Mutating a nanobody against a RidA family protein

Target, a RidA family protein: MTHQAKFSMVDAAPTPVGPFSHAAEADGWVFLTGQMPTHPDDDNAPLPDGIAAQTRRVMDNLIIVLTGLGLTLDHVVSVRIFLTEFKRDYDAMNAVYRSYFAPKPLPARTCIGVTALARDALVEIDFVARRP

Starting nanobody, numbered sequentially: QVQLQESGGGLVQPGGSLTLSCAASGYTDDSYLTGWFRQAPGKENEGVAAIISIGDKTTYADSVKGRFTISRDNAKDTVYLRMNSLKPEDTAIYYCASRGFDRETQIQGWYWGQGTQVTVSS

A model of the two together, with the target as the first chain:
């Protein structure tokens, strides 16, 4: 079986900070690129201060991509969260993250600490979604 | 509490037009992501359109692109979805959702309206 991935750009989502598409889709599986807390209207704006504001920005950027693909957070099945200051920021990041998915159910998730993220971000998040 | 109230739904014939409104109260966040979503009978929610910030950036699902227009009136804290060339497959409950800060509860988050029905039928 041969299938070609569809690569999508979403007009209102932040300009990629590197060489990638906003999403790739094959066989109903949709892989959203990891989003950074960059401003969707201004590539040069400084990142928001602190993990709570950065997590909100990342989640909002992911929602912009989902909406452009005709999807919602209800379609997210897997989440990866990358933190540069895991021990310091985990609880505050979770509080913001949870506020987007309440109520249940929650997607599967991996959350890990990493050495660094682009733009000196504190957090990066990606999604895998499933079309109904 | 942040409250989002949709209005403007109704029954319309194929090819017709409706404009939905999403009015916010209790909302003080100058950031500004509002989305329209819909749920058709027997189907899951679908993202329809979103508008962000003062900069007028918008995005649309492919199924509505060219037919629907999202816009915002910051003075009224209201976001609109103008729907033209409506088709039977646009029949759904339409919801708005927005990031907001509830001044009474001190909770920041993603808030949903209760929905407005759009029916496209002969």
């Amino acid at each position: 079986m041969t299938h070609q991935a569809k690569f999508s750009m979403v007009d209102a989502a932040p300009t990629p900070v590197g060489p990638f598409s906003h999403a790739a889709e094959a066989d109903g599986w949709v892989f959203l690129t990891g989003q950074m807390p960059t401003h969707p209207d201004d590539d040069n704006a400084p990142l928001p201060d602190g993990i709570a504001a950065q997590t909100r920005r990342v989640m909002d950027n992911l929602i912009i991509v989902l909406t452009g693909l005709g999807l919602t957070l209800d379609h997210v099945v897997s989440v990866r969260i990358f933190l540069t200051e895991f021990k310091r920021d985990y609880d505050a990041m979770n509080a913001v993250y949870r506020s987007y998915f309440a109520p249940k159910p929650l997607p599967a998730r991996t959350c890990i600490g990493v050495t660094a993220l682009a733009r000196d971000a504190l957090v990066e998040i990606d999604f895998v979604a499933r079309r109904p | 509490q942040v409250q989002l109230q949709e209005s403007g739904g109704g029954l319309v014939q194929p090819g017709g037009s409706l404009t939905l409104s999403c009015a916010a109260s209790g909302y003080t966040d100058d950031s500004y992501l509002t989305g329209w979503f819909r749920q058709a009978p027997g189907k899951e929610n679908e993202g329809v359109a979103a508008i962000i910030s003062i900069g007028d950036k918008t995005t649309y699902a492919d199924s509505v692109k060219g037919r629907f227009t999202i816009s915002r009136d910051n003075a009224k804290d209201t976001v609109y979805l103008r729907m033209n060339s409506l088709k039977p497959e646009d029949t759904a409950i339409y919801y708005c959702a927005s990031r907001g800060f509830d001044r009474e509860t001190q909770i920041q988050g993603w808030y949903w309206g209760q929905g407005t029905q759009v029916t496209v039928s002969s």

Every structure and effect on binding here is a computer prediction rather than a measurement.

1. The first round combines I52L, R99E and G109T. The binder's Ile52 rests against target Pro40 and Ile64, Arg99 forms a salt bridge with target Asp60 near Arg56, and Gly109 grazes target Ser99. The prediction: a worse binder. Leu52 keeps both contacts, while Glu99 and Thr109 hydrogen-bond to target Tyr100 and Ser99, respectively. Replacing attraction to Asp60 with repulsion probably outweighs those bonds. The starting design remains the current lead.

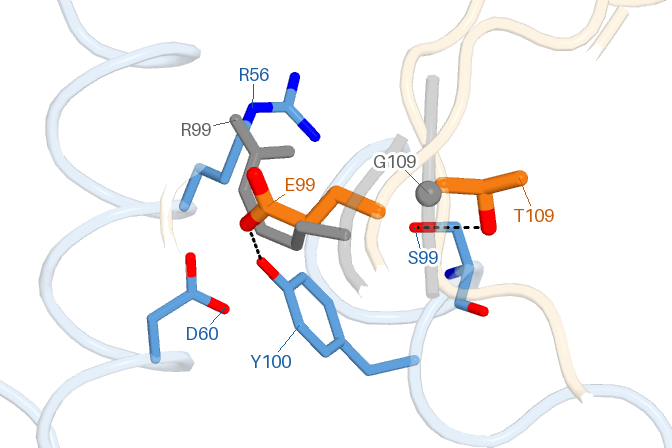
R99E and G109T with target Arg56, Asp60, Ser99 and Tyr100; old side chains are gray, new ones orange and target residues blue. The close-ups each come from a single predicted structure, whose polar contacts are dashed; some don't hold up in repeat predictions, and the text doesn't count them.

2. Next come A50S, S53A and K57F. The binder's Ala50 touches target Thr67, Ser53 has no stable partner, and Lys57 lies against target Ala12 and Asp41 while hydrogen-bonding to the Pro40 backbone. The computed outcome for target engagement is a large loss. No reliable complex emerges. Phenylalanine cannot donate lysine's hydrogen bond, which may contribute.

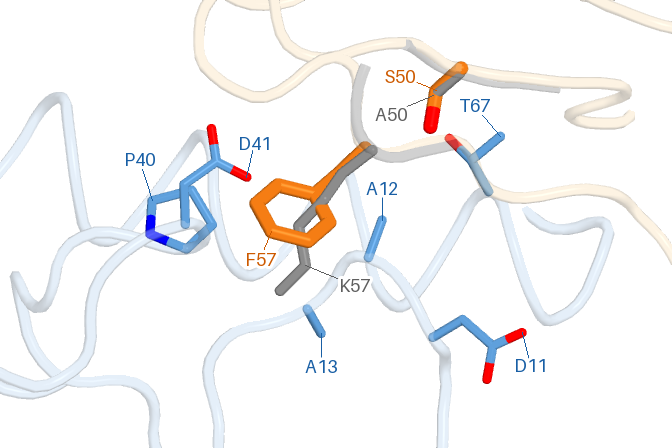
K57F and A50S, overlaid on the lead's pose, with target Ala12, Pro40, Asp41 and Thr67.

3. This round tries I52L, R99K and Q108K. The binder's Ile52 contacts target Pro40 and Ile64, Arg99 pairs with target Asp60, and Gln108 hydrogen-bonds to target Arg56. Between the current lead and this variant, the better predicted binder is the lead, by far. The variant's placement is uncertain. Lys108 cannot accept a hydrogen bond from Arg56, but the cause is unresolved.

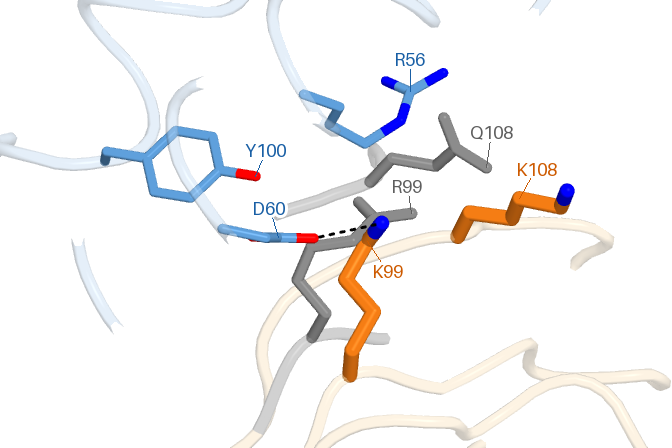
R99K and Q108K with target Arg56, Asp60 and Tyr100.

4. S53I, G55R and G109Y enlarge three small binder residues. Ser53 makes no lasting contact, Gly55 brushes target Asp41, and Gly109 brushes target Ser99. Applied to the lead, they yield a much looser predicted binder. There is no dependable pose to inspect. Added bulk, or losing glycine's backbone freedom, could disturb the loops.

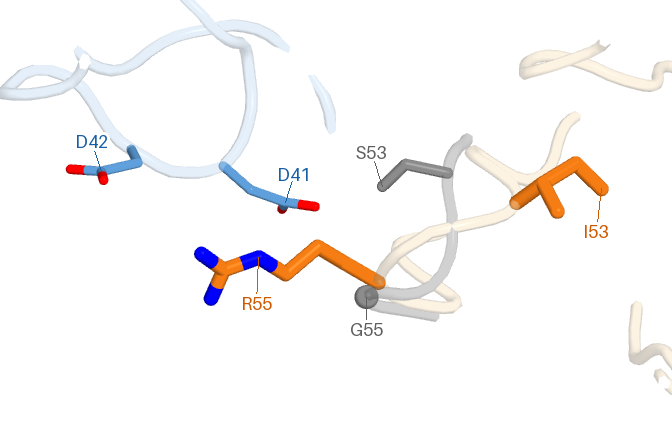
G55R and S53I with target Asp41 and Asp42.

5. Now take I52V, S53R and Q108R. The binder's Ile52 sits on target Pro40 and Ile64, Ser53 has no regular partner, and Gln108 hydrogen-bonds to target Arg56. Here the mutations lower predicted binding. Val52 preserves both contacts, and Arg53 finds none. Arg108 still lies against Arg56 but trades the hydrogen bond for like-charge proximity, possibly costly with the binder's Arg99 also nearby.

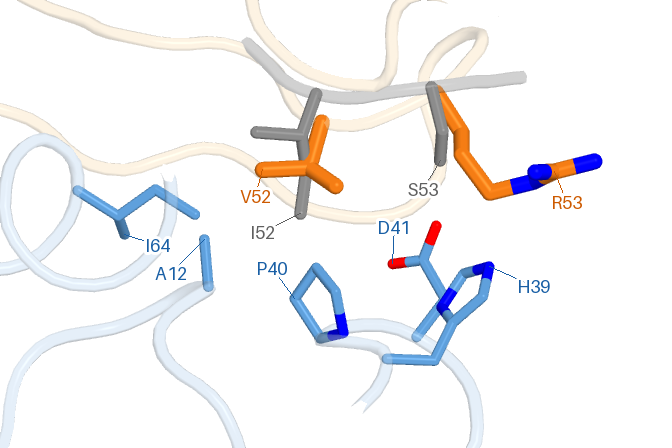
I52V and S53R with target Ala12, His39, Pro40, Asp41 and Ile64.

6. A50Q, K57V and T59K all fall in the binder's CDR2. Ala50 meets target Thr67, Lys57 reaches target Ala12, Pro40 and Asp41, and Thr59 lies against target Ala12, Thr67 and Gly68. Predicted outcome: a large loss of affinity. The variant has no convincing docked position. Longer side chains may crowd the Thr67 area, and Val57 lacks lysine's reach and charge.

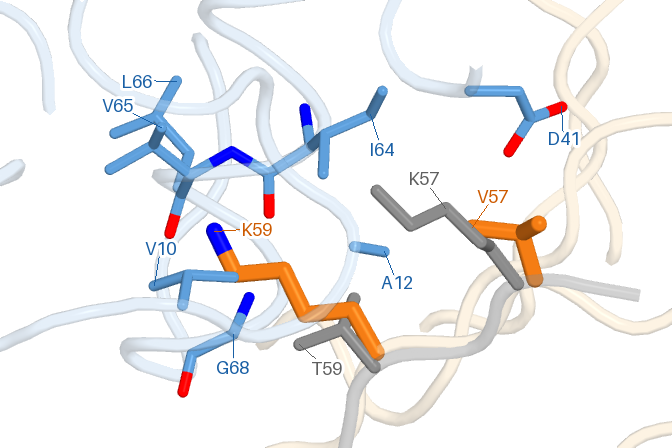
K57V and T59K, overlaid on the lead's pose, with target Val10, Ala12, Asp41, Ile64 and Gly68.

7. The mutations are L33V, A50M and G109P. The binder's Leu33 covers target Asp60, Ile63 and Ile64, Ala50 touches target Thr67, and Gly109 skims target Ser99. The prediction: a much worse binder. Met50 reaches Ile64 as well as Thr67, but Val33 and Pro109 hold no stable contact. Despite some gains elsewhere, the binder's Glu44, Asn45 and Thr59 each lose an interaction. Valine seems too short for the helix, and methionine may shift the fit.

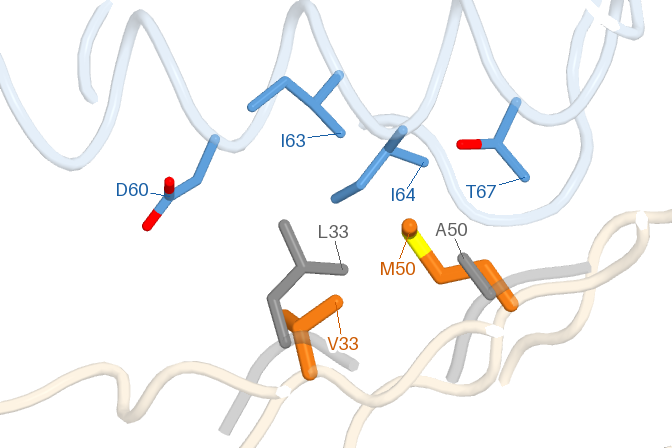
A50M and L33V with target Asp60, Ile63, Ile64 and Thr67.

8. This round brings A50L, S53D and T59H. The binder's Ala50 and Thr59 share target Thr67, with Thr59 also touching Ala12 and Gly68, while Ser53 has no steady partner. For target engagement, the modelled outcome is a large loss. Leu50 adds Ile64, His59 keeps only Ala12, and Asp53 stays unengaged. The binder's framework loses Asn45's hydrogen bonds to target Asp74 and His75, and Glu44's contact with target Pro132. Extra bulk near Thr67 plausibly pries that edge away.

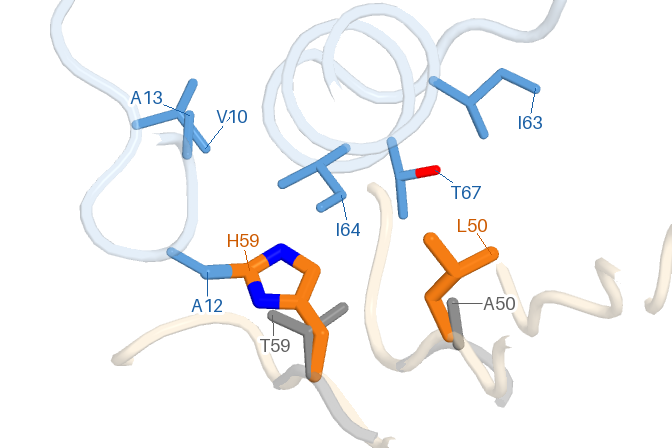
T59H and A50L, with the old binder overlaid on the new pose, near target Ala12, Ile64 and Thr67.

9. Next are L33V, Q108K and G109S. The binder's Leu33 spans target Asp60, Ile63 and Ile64, Gln108 hydrogen-bonds to target Arg56, and Gly109 just reaches target Ser99. Of the lead and this variant, the lead is predicted to bind far better. No trustworthy arrangement appears. Shortening residue 33 is again a suspect, though Q108K also featured in an earlier loss.

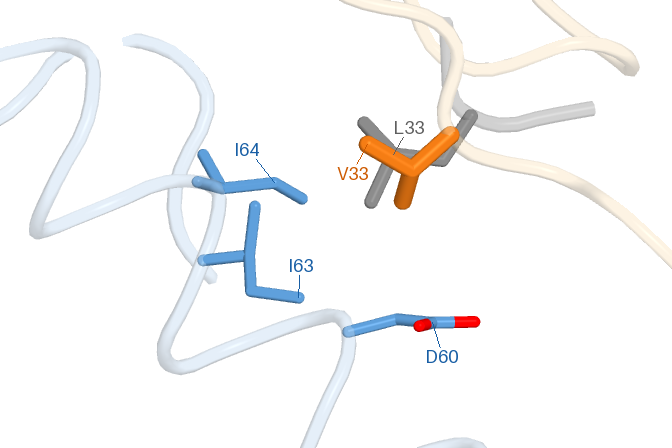
L33V with target Asp60, Ile63 and Ile64.

10. Consider Y32E, I52V and I107Q. The binder's Tyr32 grazes target Arg57, Ile52 contacts target Pro40 and Ile64, and Ile107 has no consistent partner. Together they yield a tighter predicted binder, which becomes the current lead. Glu32 forms a salt bridge with Arg57, Val52 keeps both contacts, and Gln107 remains unengaged. A few interactions elsewhere go, including the bond from binder Asn45 to target Asp74. The new charge pair is the likeliest benefit, although no variant isolates it.

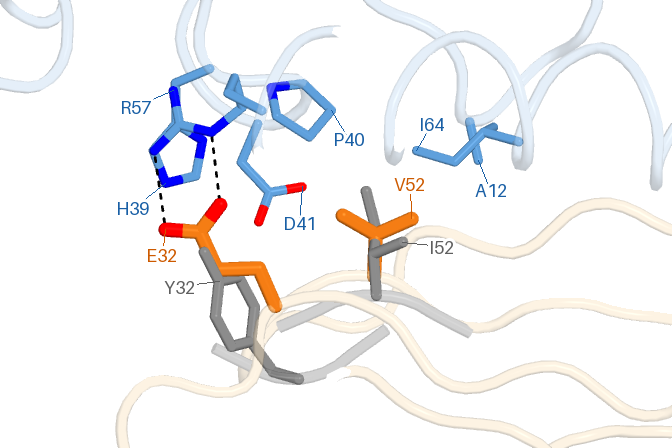
I52V and Y32E with target Pro40, Arg57 and Ile64.

11. The new lead receives E32Q, T59S and W110H. Its Glu32 pairs with target Arg57, Thr59 now touches target Val10, Ala12 and Gly68, and Trp110 lies on target Ile63 and Tyr100. Here predicted binding drops sharply. The complex cannot be placed with confidence. Neutralizing Glu32 and trimming nonpolar surface from the other two positions could all contribute.

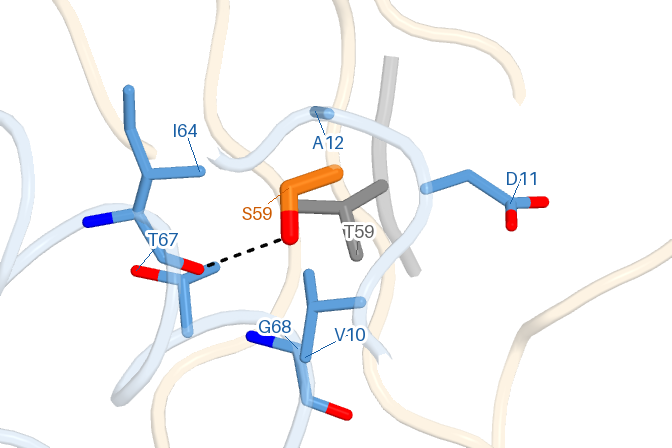
T59S with target Val10, Ala12, Ile64, Thr67 and Gly68.

12. This round pairs L33G and G109S with the reversion V52I. The binder's Leu33 contacts target Asp60, Ile63 and Ile64, Val52 meets target Pro40 and Ile64, and Gly109 hardly reaches target Ser99. Predicted outcome: a steep fall in affinity. No credible pose results. Ile52 was tolerated in the starting design, so suspicion falls more on the gap left by Gly33, or on Ser109.

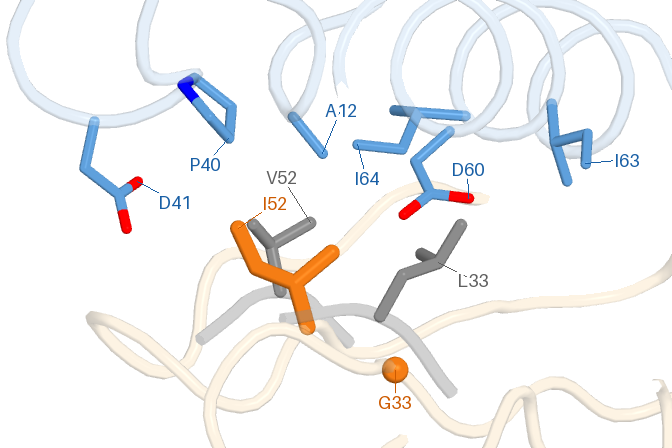
V52I and L33G with target Pro40, Asp60, Ile63 and Ile64.

13. E32L, S53L and W110L introduce three leucines. The binder's Glu32 bridges to target Arg57, Ser53 has no stable contact, and Trp110 covers target Ile63 and Tyr100. The prediction: a far worse binder. Leu32 touches target His39 instead, Leu53 finds nothing, and Leu110 keeps only Tyr100. Binder Asn45 regains its bond to target Asp74, but that apparently cannot offset losing the salt bridge and the broad indole ring.

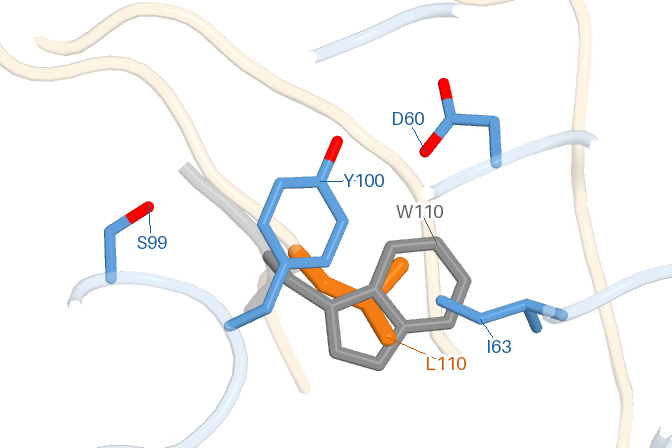
W110L with target Asp60, Ile63, Ser99 and Tyr100.

14. R99Y, D102I and Q108R all lie in the binder's CDR3. Arg99 pairs with target Asp60 but sits near the like-charged Arg56, Asp102 has no steady partner, and Gln108 leans on Arg56. The computed outcome for engagement is an improvement, and this variant becomes the current lead. Tyr99 packs against target Ser99 and Tyr100 and hydrogen-bonds to that serine. Ile102 stays unengaged, and Arg108 lies against Arg56. A few contacts go elsewhere, but the binder's Ile54 reaches target Pro40, Lys57 forms a salt bridge with target Asp41, and Thr59 bonds to the target's Ile64 backbone. Tyrosine's packing may drive the gain, and removing Arg99 may make Arg108's charge easier to accommodate than in round 5.

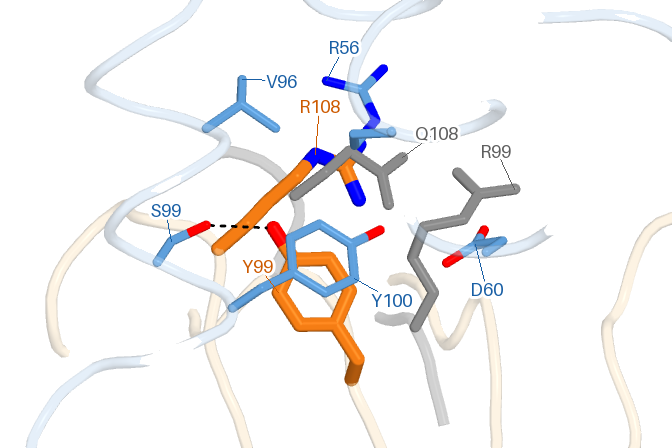
R99Y and Q108R with target Arg56, Asp60, Val96, Ser99 and Tyr100.

15. This round applies L33E, K57I and G109S. The binder's Leu33 rests on target Asp60 and Ile63, Lys57 touches target Ala12 and pairs with Asp41, and Gly109 grazes target Ser99. Between the current lead and the variant, predictions strongly favor the lead. The variant lacks a reliable pose. Glu33 would put an acid beside Asp60, and Ile57 cannot form the salt bridge, so both are plausible causes.

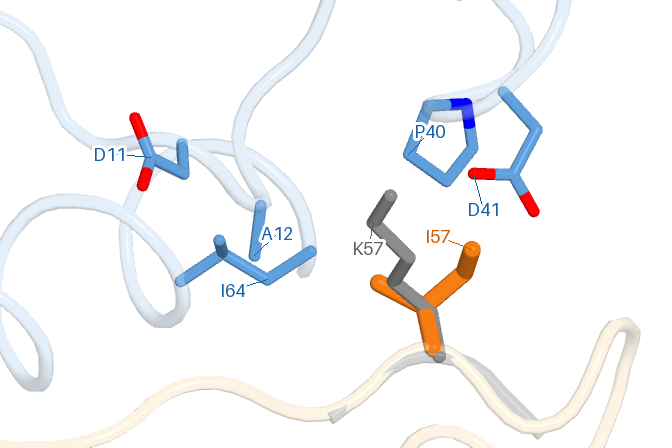
K57I, overlaid on the lead's pose, with target Ala12, Pro40, Asp41 and Ile64.

The best design is the round 14 variant, carrying Y32E, I52V, R99Y, D102I, I107Q and Q108R. It is predicted to bind far better than the start, with a confidently modelled interface.

Final sequence: QVQLQESGGGLVQPGGSLTLSCAASGYTDDSELTGWFRQAPGKENEGVAAIVSIGDKTTYADSVKGRFTISRDNAKDTVYLRMNSLKPEDTAIYYCASYGFIRETQQRGWYWGQGTQVTVSS

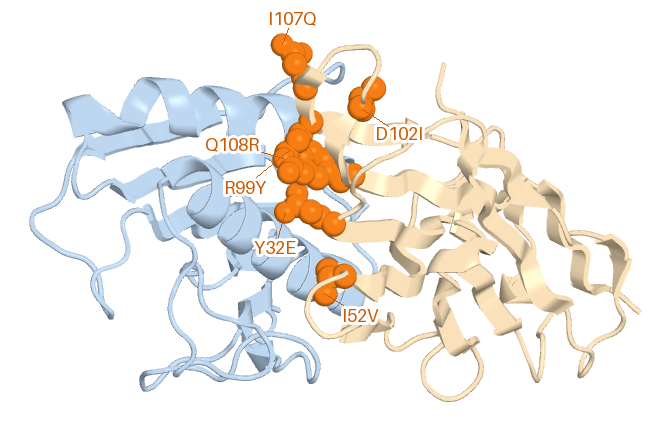
The final complex, target pale blue and binder pale orange, with side chains that differ from the start as orange spheres.

Since mutations always came in groups, preferences for individual residues are inferences. The predictions favor nonpolar cover for the target helix bearing Ile63, Ile64 and Thr67, supplied by the binder's Leu33, Val52 and Trp110, with a small Ala50 and a compact Thr59. They also favor aromatics at binder positions 99 and 110 against target Tyr100.

Around that patch, they favor a lysine at binder position 57 for target Asp41, and an acid at 32 for the target's Arg56 and Arg57. In the final model, Glu32 pairs with Arg56, despite Asp60 being close. The binder's framework holds the other edge, with Phe37 on target Thr72, Asn45 bonded to target Asp74 and His75, and Gly47 bonded backbone to backbone with target Gly70.

The predictions argue against shrinking or charging the binder's Leu33, enlarging Ala50, shrinking Trp110, or replacing Lys57 or Thr59. Every variant that altered its Ser53 or Gly109 also fared worse, though their sparse contacts do not explain why.